Designing an antibody against a divalent cation tolerance protein

The target is the divalent cation tolerance protein from Hyphomicrobiales: MADDTPVLVYSTFPDTASARAAAGVLVRERLAACVNMIPGMKSVYVWKGNVEENTEIVFIAKTMQTRSDAVMATIRKYHPYDEPALIVLPTAGGAQSFCDWIEEQVAG

The starting antibody Fv, numbered sequentially along each chain: VH: QVQLQQPGTDLVKPGASVKLSCKASGYTFTRYLMHWVKQRPGQGLEWIGNIAAGNDKINQNEKFKNKATLTVDKSSSTAYMHLSSLTSEDSAVYYCAILNGPFTYWGQGTTLTVSS VL: DIVMTQSQKFMSTSVGDRVSVTCKASQNINDYVAWYQQKPGQSPKALIYSASTRHSGVPDRFTGSGSGTDFTLTISDVQSEDLTEYFCEQYYDLHSTFGGGTKLEIK

Modelled complex:
């Protein structure tokens, strides 16, 4: 696990049930230490030539860089969008005990 | 404004099949699950399943696994439910709905009558 | 599946009264509960989401409360048009489920 670092995997979900299903699998299969699901996010985007608004759930999985591809694959599997937002956010550091806890949860 | 348009009635014979439609408008069709719900006369609401209009992923009540097949046509923003091997137990009102907390809408329902 | 139980199928009330319709979930579902009103021959109408938040255009006399497993829809100052059927729904799980319904009848 040399040079492995904590990362955040960012996504957004349109509905709670889909988000909860993905989060549950990620934690149960030890792909993420935890997932934050933050409802009430307003997204603004263009759809069929019109600027539209929607309410979504911010989805943040706390994991290790070496797990991030598997995390994204799992999120895509449970996601209702054809092209969901899936972005790995690197970390510049963190509280050591918390980072250690993340690594423990996904190490197996 | 969000609308889910369903035909009002359909009359079919036992043993036949039917394809019920739900035409969606007023929102981004591919971002939400479309649910289907059965209601027999005088009875409660029974969830059949849902389909993610964006990628066709299905979640379905096991009771309806061999009865109902859910599909979408993205180009027409229309969801479909195919019901097979119809019996009198399938006579009901069938709703399409978005059931997503603050973003919740129901179709008017299609009354399906299975009669010999 | 998560079972939603509305223990009273019928409730008698009078115009002007306060009535409470209850719904119990078979497991903790936090606040992922919706309430619907359904008049005969009509589709369900959304009243409440997130256990306690009214949908736009729903009269103030409809209030939702509860979290976890026990949920209540309260109708204050009951109107004649409120004498109809109410369903709870959980949207906590991908397999959505409904309560069996509670009909409000004139006393």
């Amino acid at each position: 696990m040399a040079d492995d670092t904590p990362v955040l995997v960012y996504s957004t979900f349109p509905d709670t049930a889909s988000a909860r299903a993905a989060a549950g699998v990620l934690v149960r299969e030890r792909l993420a230490a935890c997932v934050n699901m933050i409802p009430g996010m307003k997204s603004v985007y263009v759809w069929k030539g019109n600027v539209e608004e929607n309410t979504e759930i911010v989805f943040i999985a706390k994991t290790m860089q070496t797990r991030s591809d598997a995390v994204m694959a799992t999120i895509r599997k449970y996601h209702p969008y054809d092209e969901p937002a899936l972005i790995v956010l690197p970390t510049a550091g963190g509280a050591q005990s918390f980072c250690d806890w993340i690594e423990e949860q996904v190490a197996g | 404004q969000v609308q889910l348009q369903q035909p009002g009635t359909d009359l079919v014979k036992p043993g036949a099949s039917v394809k019920l439609s739900c035409k969606a408008s007023g929102y981004t069709f591919t971002r939400y699950l479309m649910h289907w719900v059965k209601q027999r006369p005088g009875q409660g609401l029974e969830w059949i399943g849902n389909i993610a209009a964006g990628n066709d992923k299905i979640n379905q009540n096991e009771k309806f696994k061999n009865k109902a097949t859910l599909t979408v046509d993205k180009s027409s923003s229309t969801a479909y439910m195919h019901l097979s091997s119809l019996t009198s137990e399938d006579s009901a009102v069938y709703y399409c709905a978005i059931l997503n907390g603050p973003f919740t809408y129901w179709g008017q329902g299609t009354t399906l009558t299975v009669s010999s | 599946d998560i079972v939603m139980t509305q223990s009273q199928k019928f409730m008698s009330t009078s115009v002007g009264d306060r009535v409470s319709v209850t719904c119990k979930a078979s497991q903790n579902i936090n606040d992922y509960v919706a309430w619907y009103q359904q008049k005969p021959g009509q589709s369900p109408k959304a009243l409440i989401y997130s256990a306690s938040t009214r949908h736009s255009g729903v009269p103030d006399r409809f209030t939702g409360s509860g979290s976890g497993t026990d949920f209540t829809l309260t109708i204050s100052d009951v109107q004649s048009e409120d004498l109809t059927e109410y369903f709870c729904e959980q949207y906590y799980d991908l397999h959505s489920t409904f309560g069996g319904g509670t009909k409000l009848e004139i006393k």

All structures and binding outcomes here are computational predictions, not measurements.

Mutant 1. We begin with L:Y92W in CDR-L3 (L: and H: mark the light and heavy chains; target residues have no prefix). The tyrosine lies against R20, hydrogen bonding through both backbone and side chain. Affinity is expected to stay about level. Tryptophan keeps the packing and the backbone bond, so the hydroxyl seems dispensable. The starting design remains the parent, our best so far.

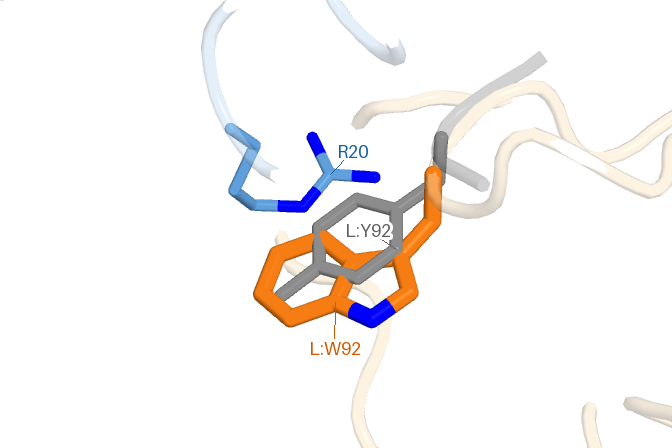
L:Y92W beside R20, with the old side chain gray, the new one orange and the target blue. Only one of the repeated predictions is pictured each time, with dashes for its possible hydrogen bonds; the description keeps to bonds found in a majority of the models.

Mutant 2. Next we combine H:A52V and H:G54A in CDR-H2 with L:Y91W in CDR-L3. H:A52 rests on P80, H:G54 grazes P80 and D82, and L:Y91 brushes A17. The calculation strongly disfavors the trio and finds no reliable pose. Every replacement adds bulk, so crowding is plausible, but we cannot single out a culprit.

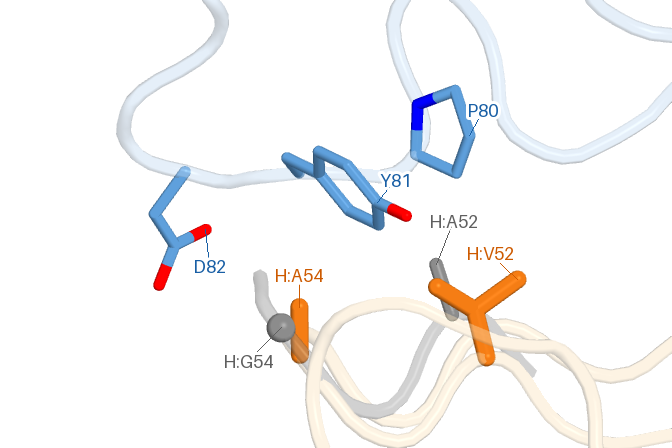
H:G54A and H:A52V near P80, Y81 and D82.

Mutant 3. In CDR-H1, H:L33W replaces a leucine that leans on D15. This is predicted to boost binding, and the mutant becomes the parent. Tryptophan hydrogen bonds to D15 and S18 and packs against P80, while L:Y32 picks up R20. The indole probably suits this spot by offering an NH to polar neighbors and a flat face to proline.

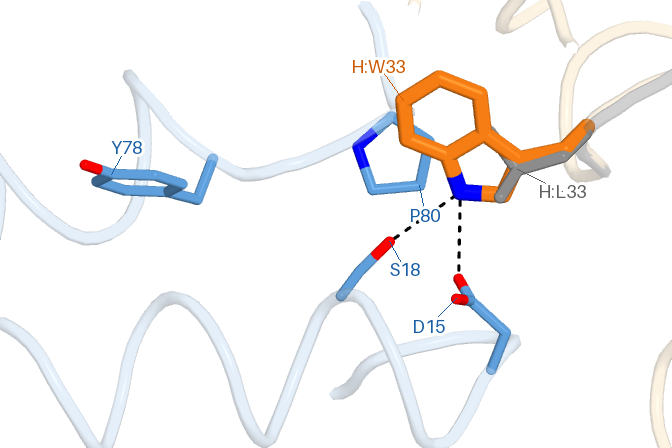
H:L33W among D15, S18, Y78 and P80.

Mutant 4. H:K57Y changes a CDR-H2 lysine that lies along K77. It is expected to reduce affinity, so the parent stays. Tyrosine makes no lasting contact with the target; perhaps a rigid ring cannot follow the surface as flexible lysine does.

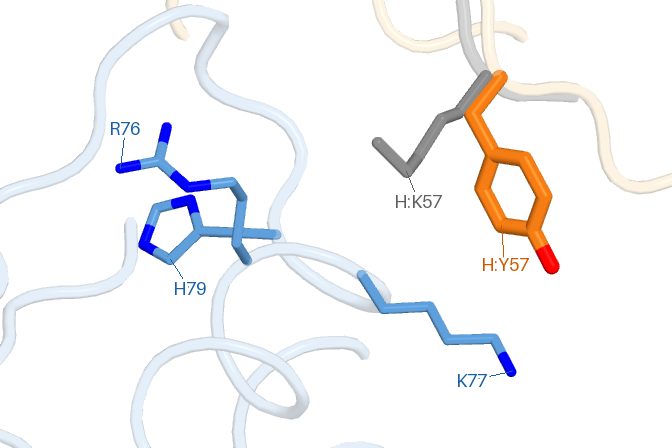
H:K57Y near R76, K77 and H79.

Mutant 5. H:G54D adds a side chain where glycine only skims P80 and D82. The calculation favors it, and we carry it forward. Aspartate packs on Y81 and hydrogen bonds to the D82 backbone, and H:N55 now touches D82, though CDR-H1 loses packing on Y45 and P14. In this parent, the new contacts apparently outweigh the like charge of D82.

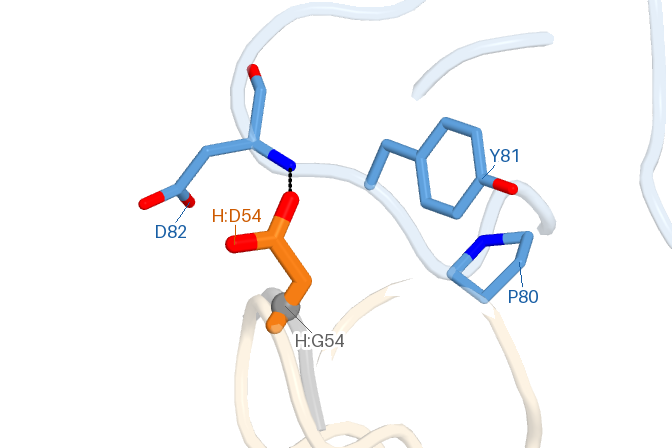
H:G54D beside P80, Y81 and D82.

Mutant 6. Now consider H:R31E in CDR-H1. The arginine forms a salt bridge with E56, and both packs against and hydrogen bonds to Y81. Reversing its charge is predicted to diminish binding sharply, leaving no dependable pose. Glutamate likely turns attraction to E56 into repulsion, and its shorter side chain may serve Y81 poorly.

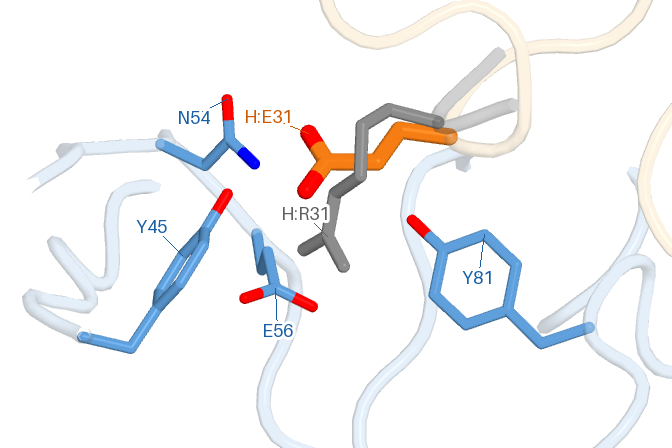
H:R31E laid onto the parent's pose, with Y45, N54, E56 and Y81.

Mutant 7. L:Y92F removes the hydroxyl from the tyrosine that packs and hydrogen bonds with R20. The calculation is indifferent, and we keep the parent. Packing and the backbone bond survive, again suggesting that an aromatic ring suffices. Elsewhere, H:R31 trades its E56 salt bridge and Y81 packing for a hydrogen bond to Y45, so that bridge may not be indispensable.

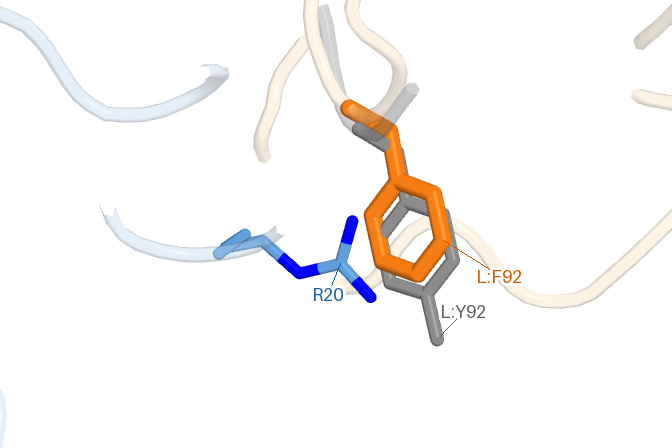
L:Y92F beside R20.

Mutant 8. Here we make H:R31V, H:W33Y and L:L94Y together. H:R31 engages E56 and Y81; H:W33 meets D15, S18 and P80; and L:L94, in CDR-L3, covers the helix residues A17, S18 and A21. Affinity is expected to fall steeply, and no convincing pose emerges. Losing arginine's reach, losing the indole or crowding the helix could each contribute.

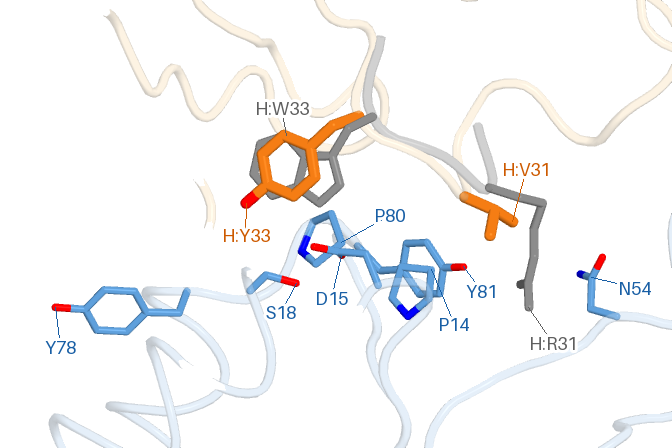
H:R31V and H:W33Y laid onto the parent's pose, with P14, D15, S18, N54, Y78, P80 and Y81.

Mutant 9. We now join H:Y32H, H:P102D and L:Y32D. H:Y32 hydrogen bonds to N54, H:P102 in CDR-H3 has no steady partner on the target, and L:Y32 in CDR-L1 packs on T16 and R20. The set is predicted to boost binding, and all three enter the parent. H:H32 keeps the N54 bond, H:D102 stays out of contact, and L:D32 forms a salt bridge with R20. Meanwhile H:T28 leaves E52 for Y45, H:F29 meets W47, and H:R31 loses its hydrogen bonds to Y81. The salt bridge is an appealing explanation, but this mutant alone cannot assign credit.

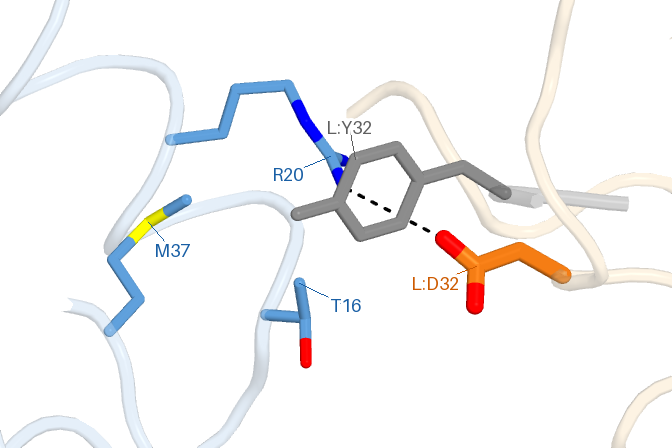
L:Y32D near T16, R20 and M37.

Mutant 10. H:N55L replaces a CDR-H2 asparagine that hydrogen bonds to the backbone of H79, P80 and Y81 and packs along that loop. The calculation heavily disfavors it. Leucine still touches Y81 and D82, but the hydrogen bonds vanish. Though similar in size, it has no amide, which probably leaves the loop's backbone without a polar partner.

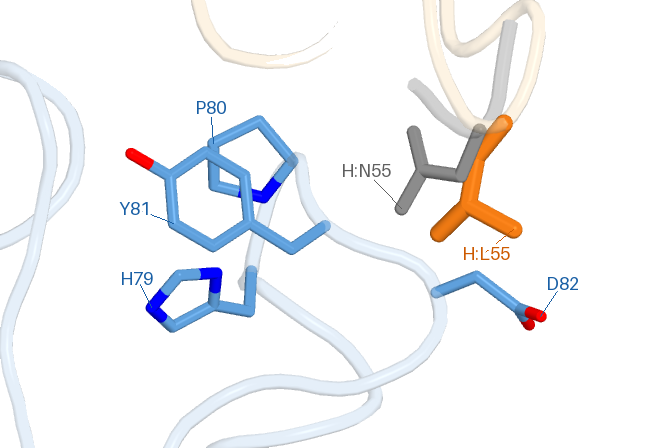
H:N55L against H79, P80, Y81 and D82.

Mutant 11. L:D32Y restores the original tyrosine in place of the aspartate paired with R20. We expect this to reduce affinity, so aspartate stays. Tyrosine packs on T16, but the salt bridge is gone. With this replacement isolated, we can infer that charge pairing contributes to the gain in mutant 9.

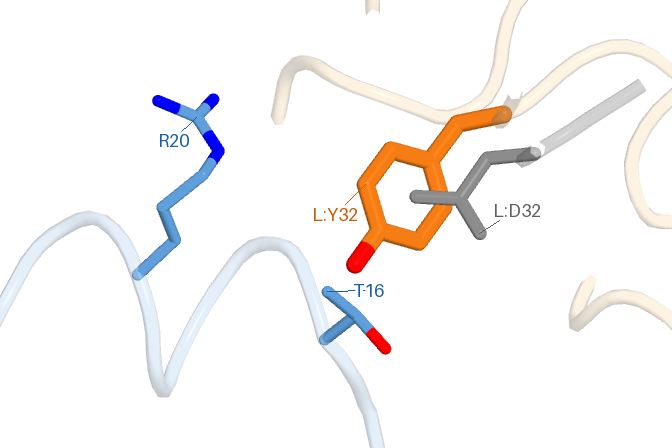
L:D32Y beside T16 and R20.

Mutant 12. H:D54G is another reversion, removing the aspartate that packs on Y81 and D82 and bonds to the D82 backbone. Predicted binding hardly moves, and the parent is retained. Glycine makes only glancing contact with P80 and D82, while H:W33 gains a hydrogen bond to S18. Aspartate's earlier advantage may depend on the surrounding sequence.

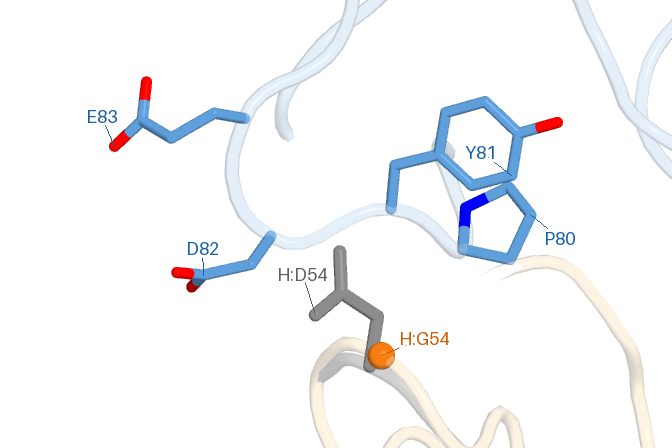
H:D54G near P80, Y81, D82 and E83.

Mutant 13. In CDR-H3, H:N100D alters an asparagine that hydrogen bonds to the P14 backbone. The replacement is predicted to diminish binding. That bond disappears, aspartate scarcely reaches D15, and CDR-H1 loses contacts with S43, Y45 and W47. The likely problem is that aspartate cannot donate a hydrogen bond, and it also brings negative charge near D15.

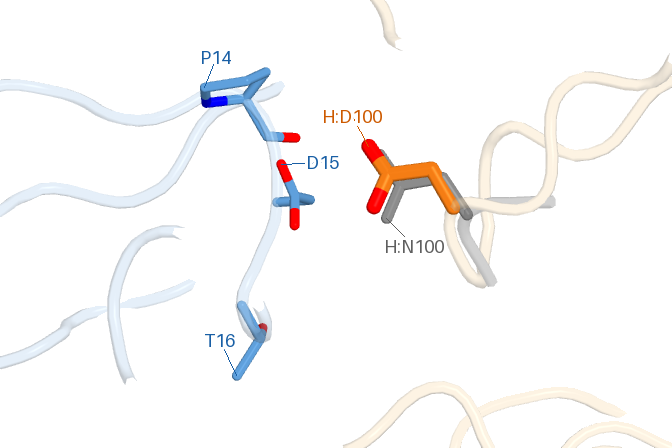
H:N100D near P14, D15 and T16.

Mutant 14. With H:D54A we revisit the aspartate that contacts Y81 and D82. The calculation disfavors alanine. It keeps the packing on Y81 but loses the backbone bond, and H:N55 slips off Y81. Since glycine is tolerated, that missing bond cannot be the whole explanation. Perhaps alanine offers neither aspartate's polarity nor glycine's flexibility.

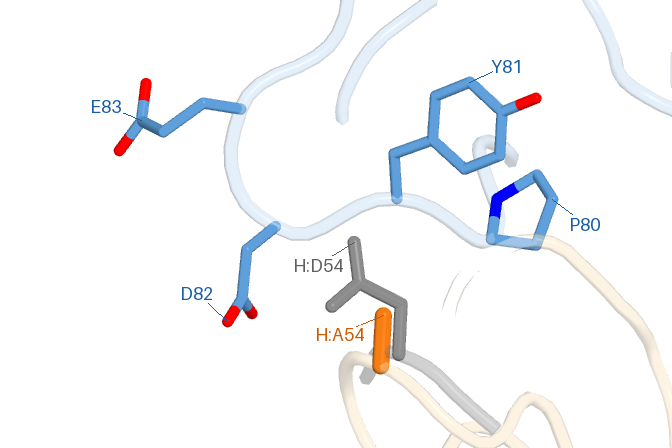
H:D54A near P80, Y81, D82 and E83.

Mutant 15. H:N100I puts a branched hydrophobic residue in place of the asparagine bonded to P14. It is expected to reduce affinity greatly. Isoleucine only brushes P14 and T55, and CDR-H1 again loses contacts with S43, Y45 and W47. Like aspartate, it has no side-chain donor, which points to the amide as the important feature.

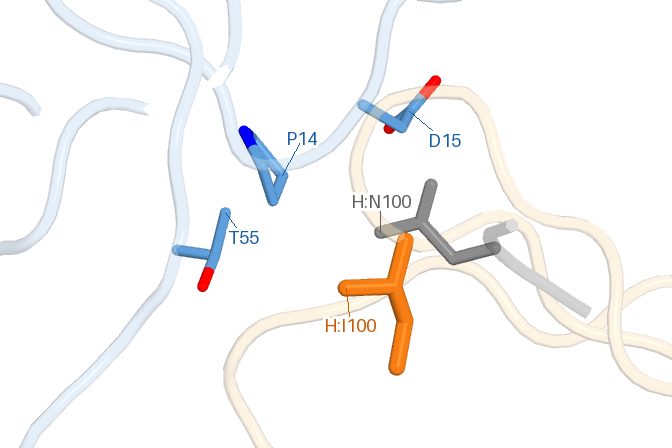
H:N100I near P14, D15 and T55.

Mutant 16. L:L94V shortens the leucine resting on A17 and S18. No real change in binding is predicted, so leucine remains. Valine keeps A17 and lets go of S18, suggesting that a smaller hydrophobic contact is enough.

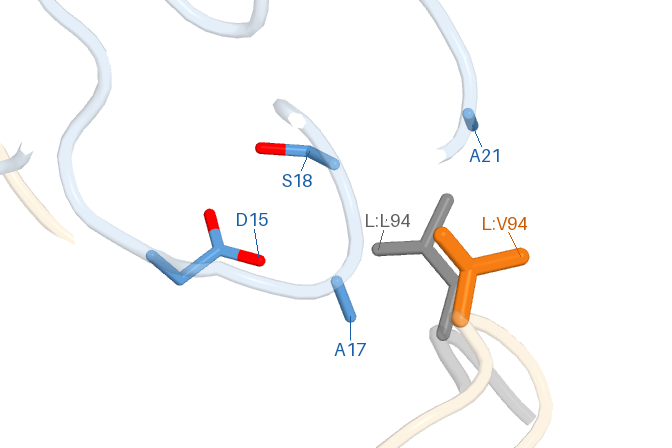
L:L94V near D15, A17, S18 and A21.

Mutant 17. H:T30V changes a CDR-H1 threonine in faint contact with W47 and Y81. The calculation rates it about equal to the parent, which we keep. Valine packs on W47 and H:T28 gains a hydrogen bond to E52, yet these additions evidently count for little.

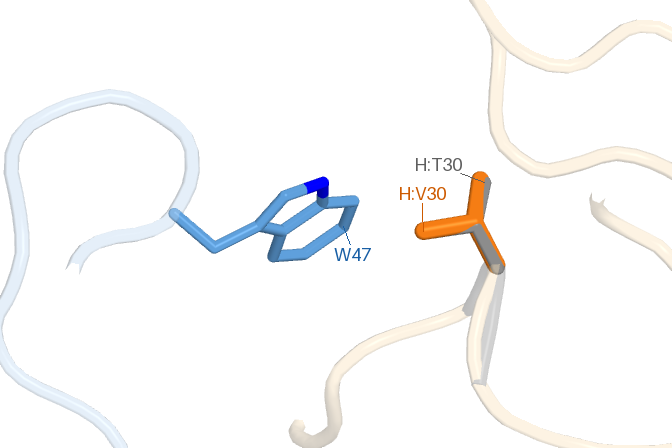
H:T30V beside W47.

The best design overall is mutant 9, carrying H:Y32H, H:L33W, H:G54D, H:P102D and L:Y32D. It has a confidently modelled interface and is expected to enhance affinity greatly over the start.

Its sequence: VH: QVQLQQPGTDLVKPGASVKLSCKASGYTFTRHWMHWVKQRPGQGLEWIGNIAADNDKINQNEKFKNKATLTVDKSSSTAYMHLSSLTSEDSAVYYCAILNGDFTYWGQGTTLTVSS VL: DIVMTQSQKFMSTSVGDRVSVTCKASQNINDDVAWYQQKPGQSPKALIYSASTRHSGVPDRFTGSGSGTDFTLTISDVQSEDLTEYFCEQYYDLHSTFGGGTKLEIK

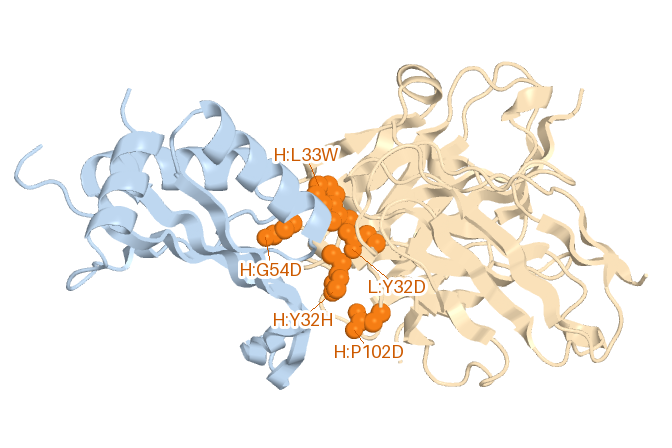
The final complex, target pale blue and binder pale orange, with side chains that differ from the start as orange spheres.

So what does this target want? The predictions favor asparagine at H:55 and H:100, where amides meet the backbone of the H79–Y81 loop and of P14. They favor tryptophan at H:33, spanning D15 and P80, and complementary charges: arginine at H:31 near E56 and Y81, and aspartate at L:32 facing R20. Lysine is preferred to tyrosine at H:57.

There is latitude elsewhere. The calculation accepts aspartate or glycine at H:54, tyrosine, phenylalanine or tryptophan at L:92, leucine or valine at L:94, and threonine or valine at H:30. It advises against hydrophobic replacements for either asparagine, acids at H:31 or H:100, and alanine at H:54. Above all, the predictions favor giving the target's exposed backbone and charges a matching partner.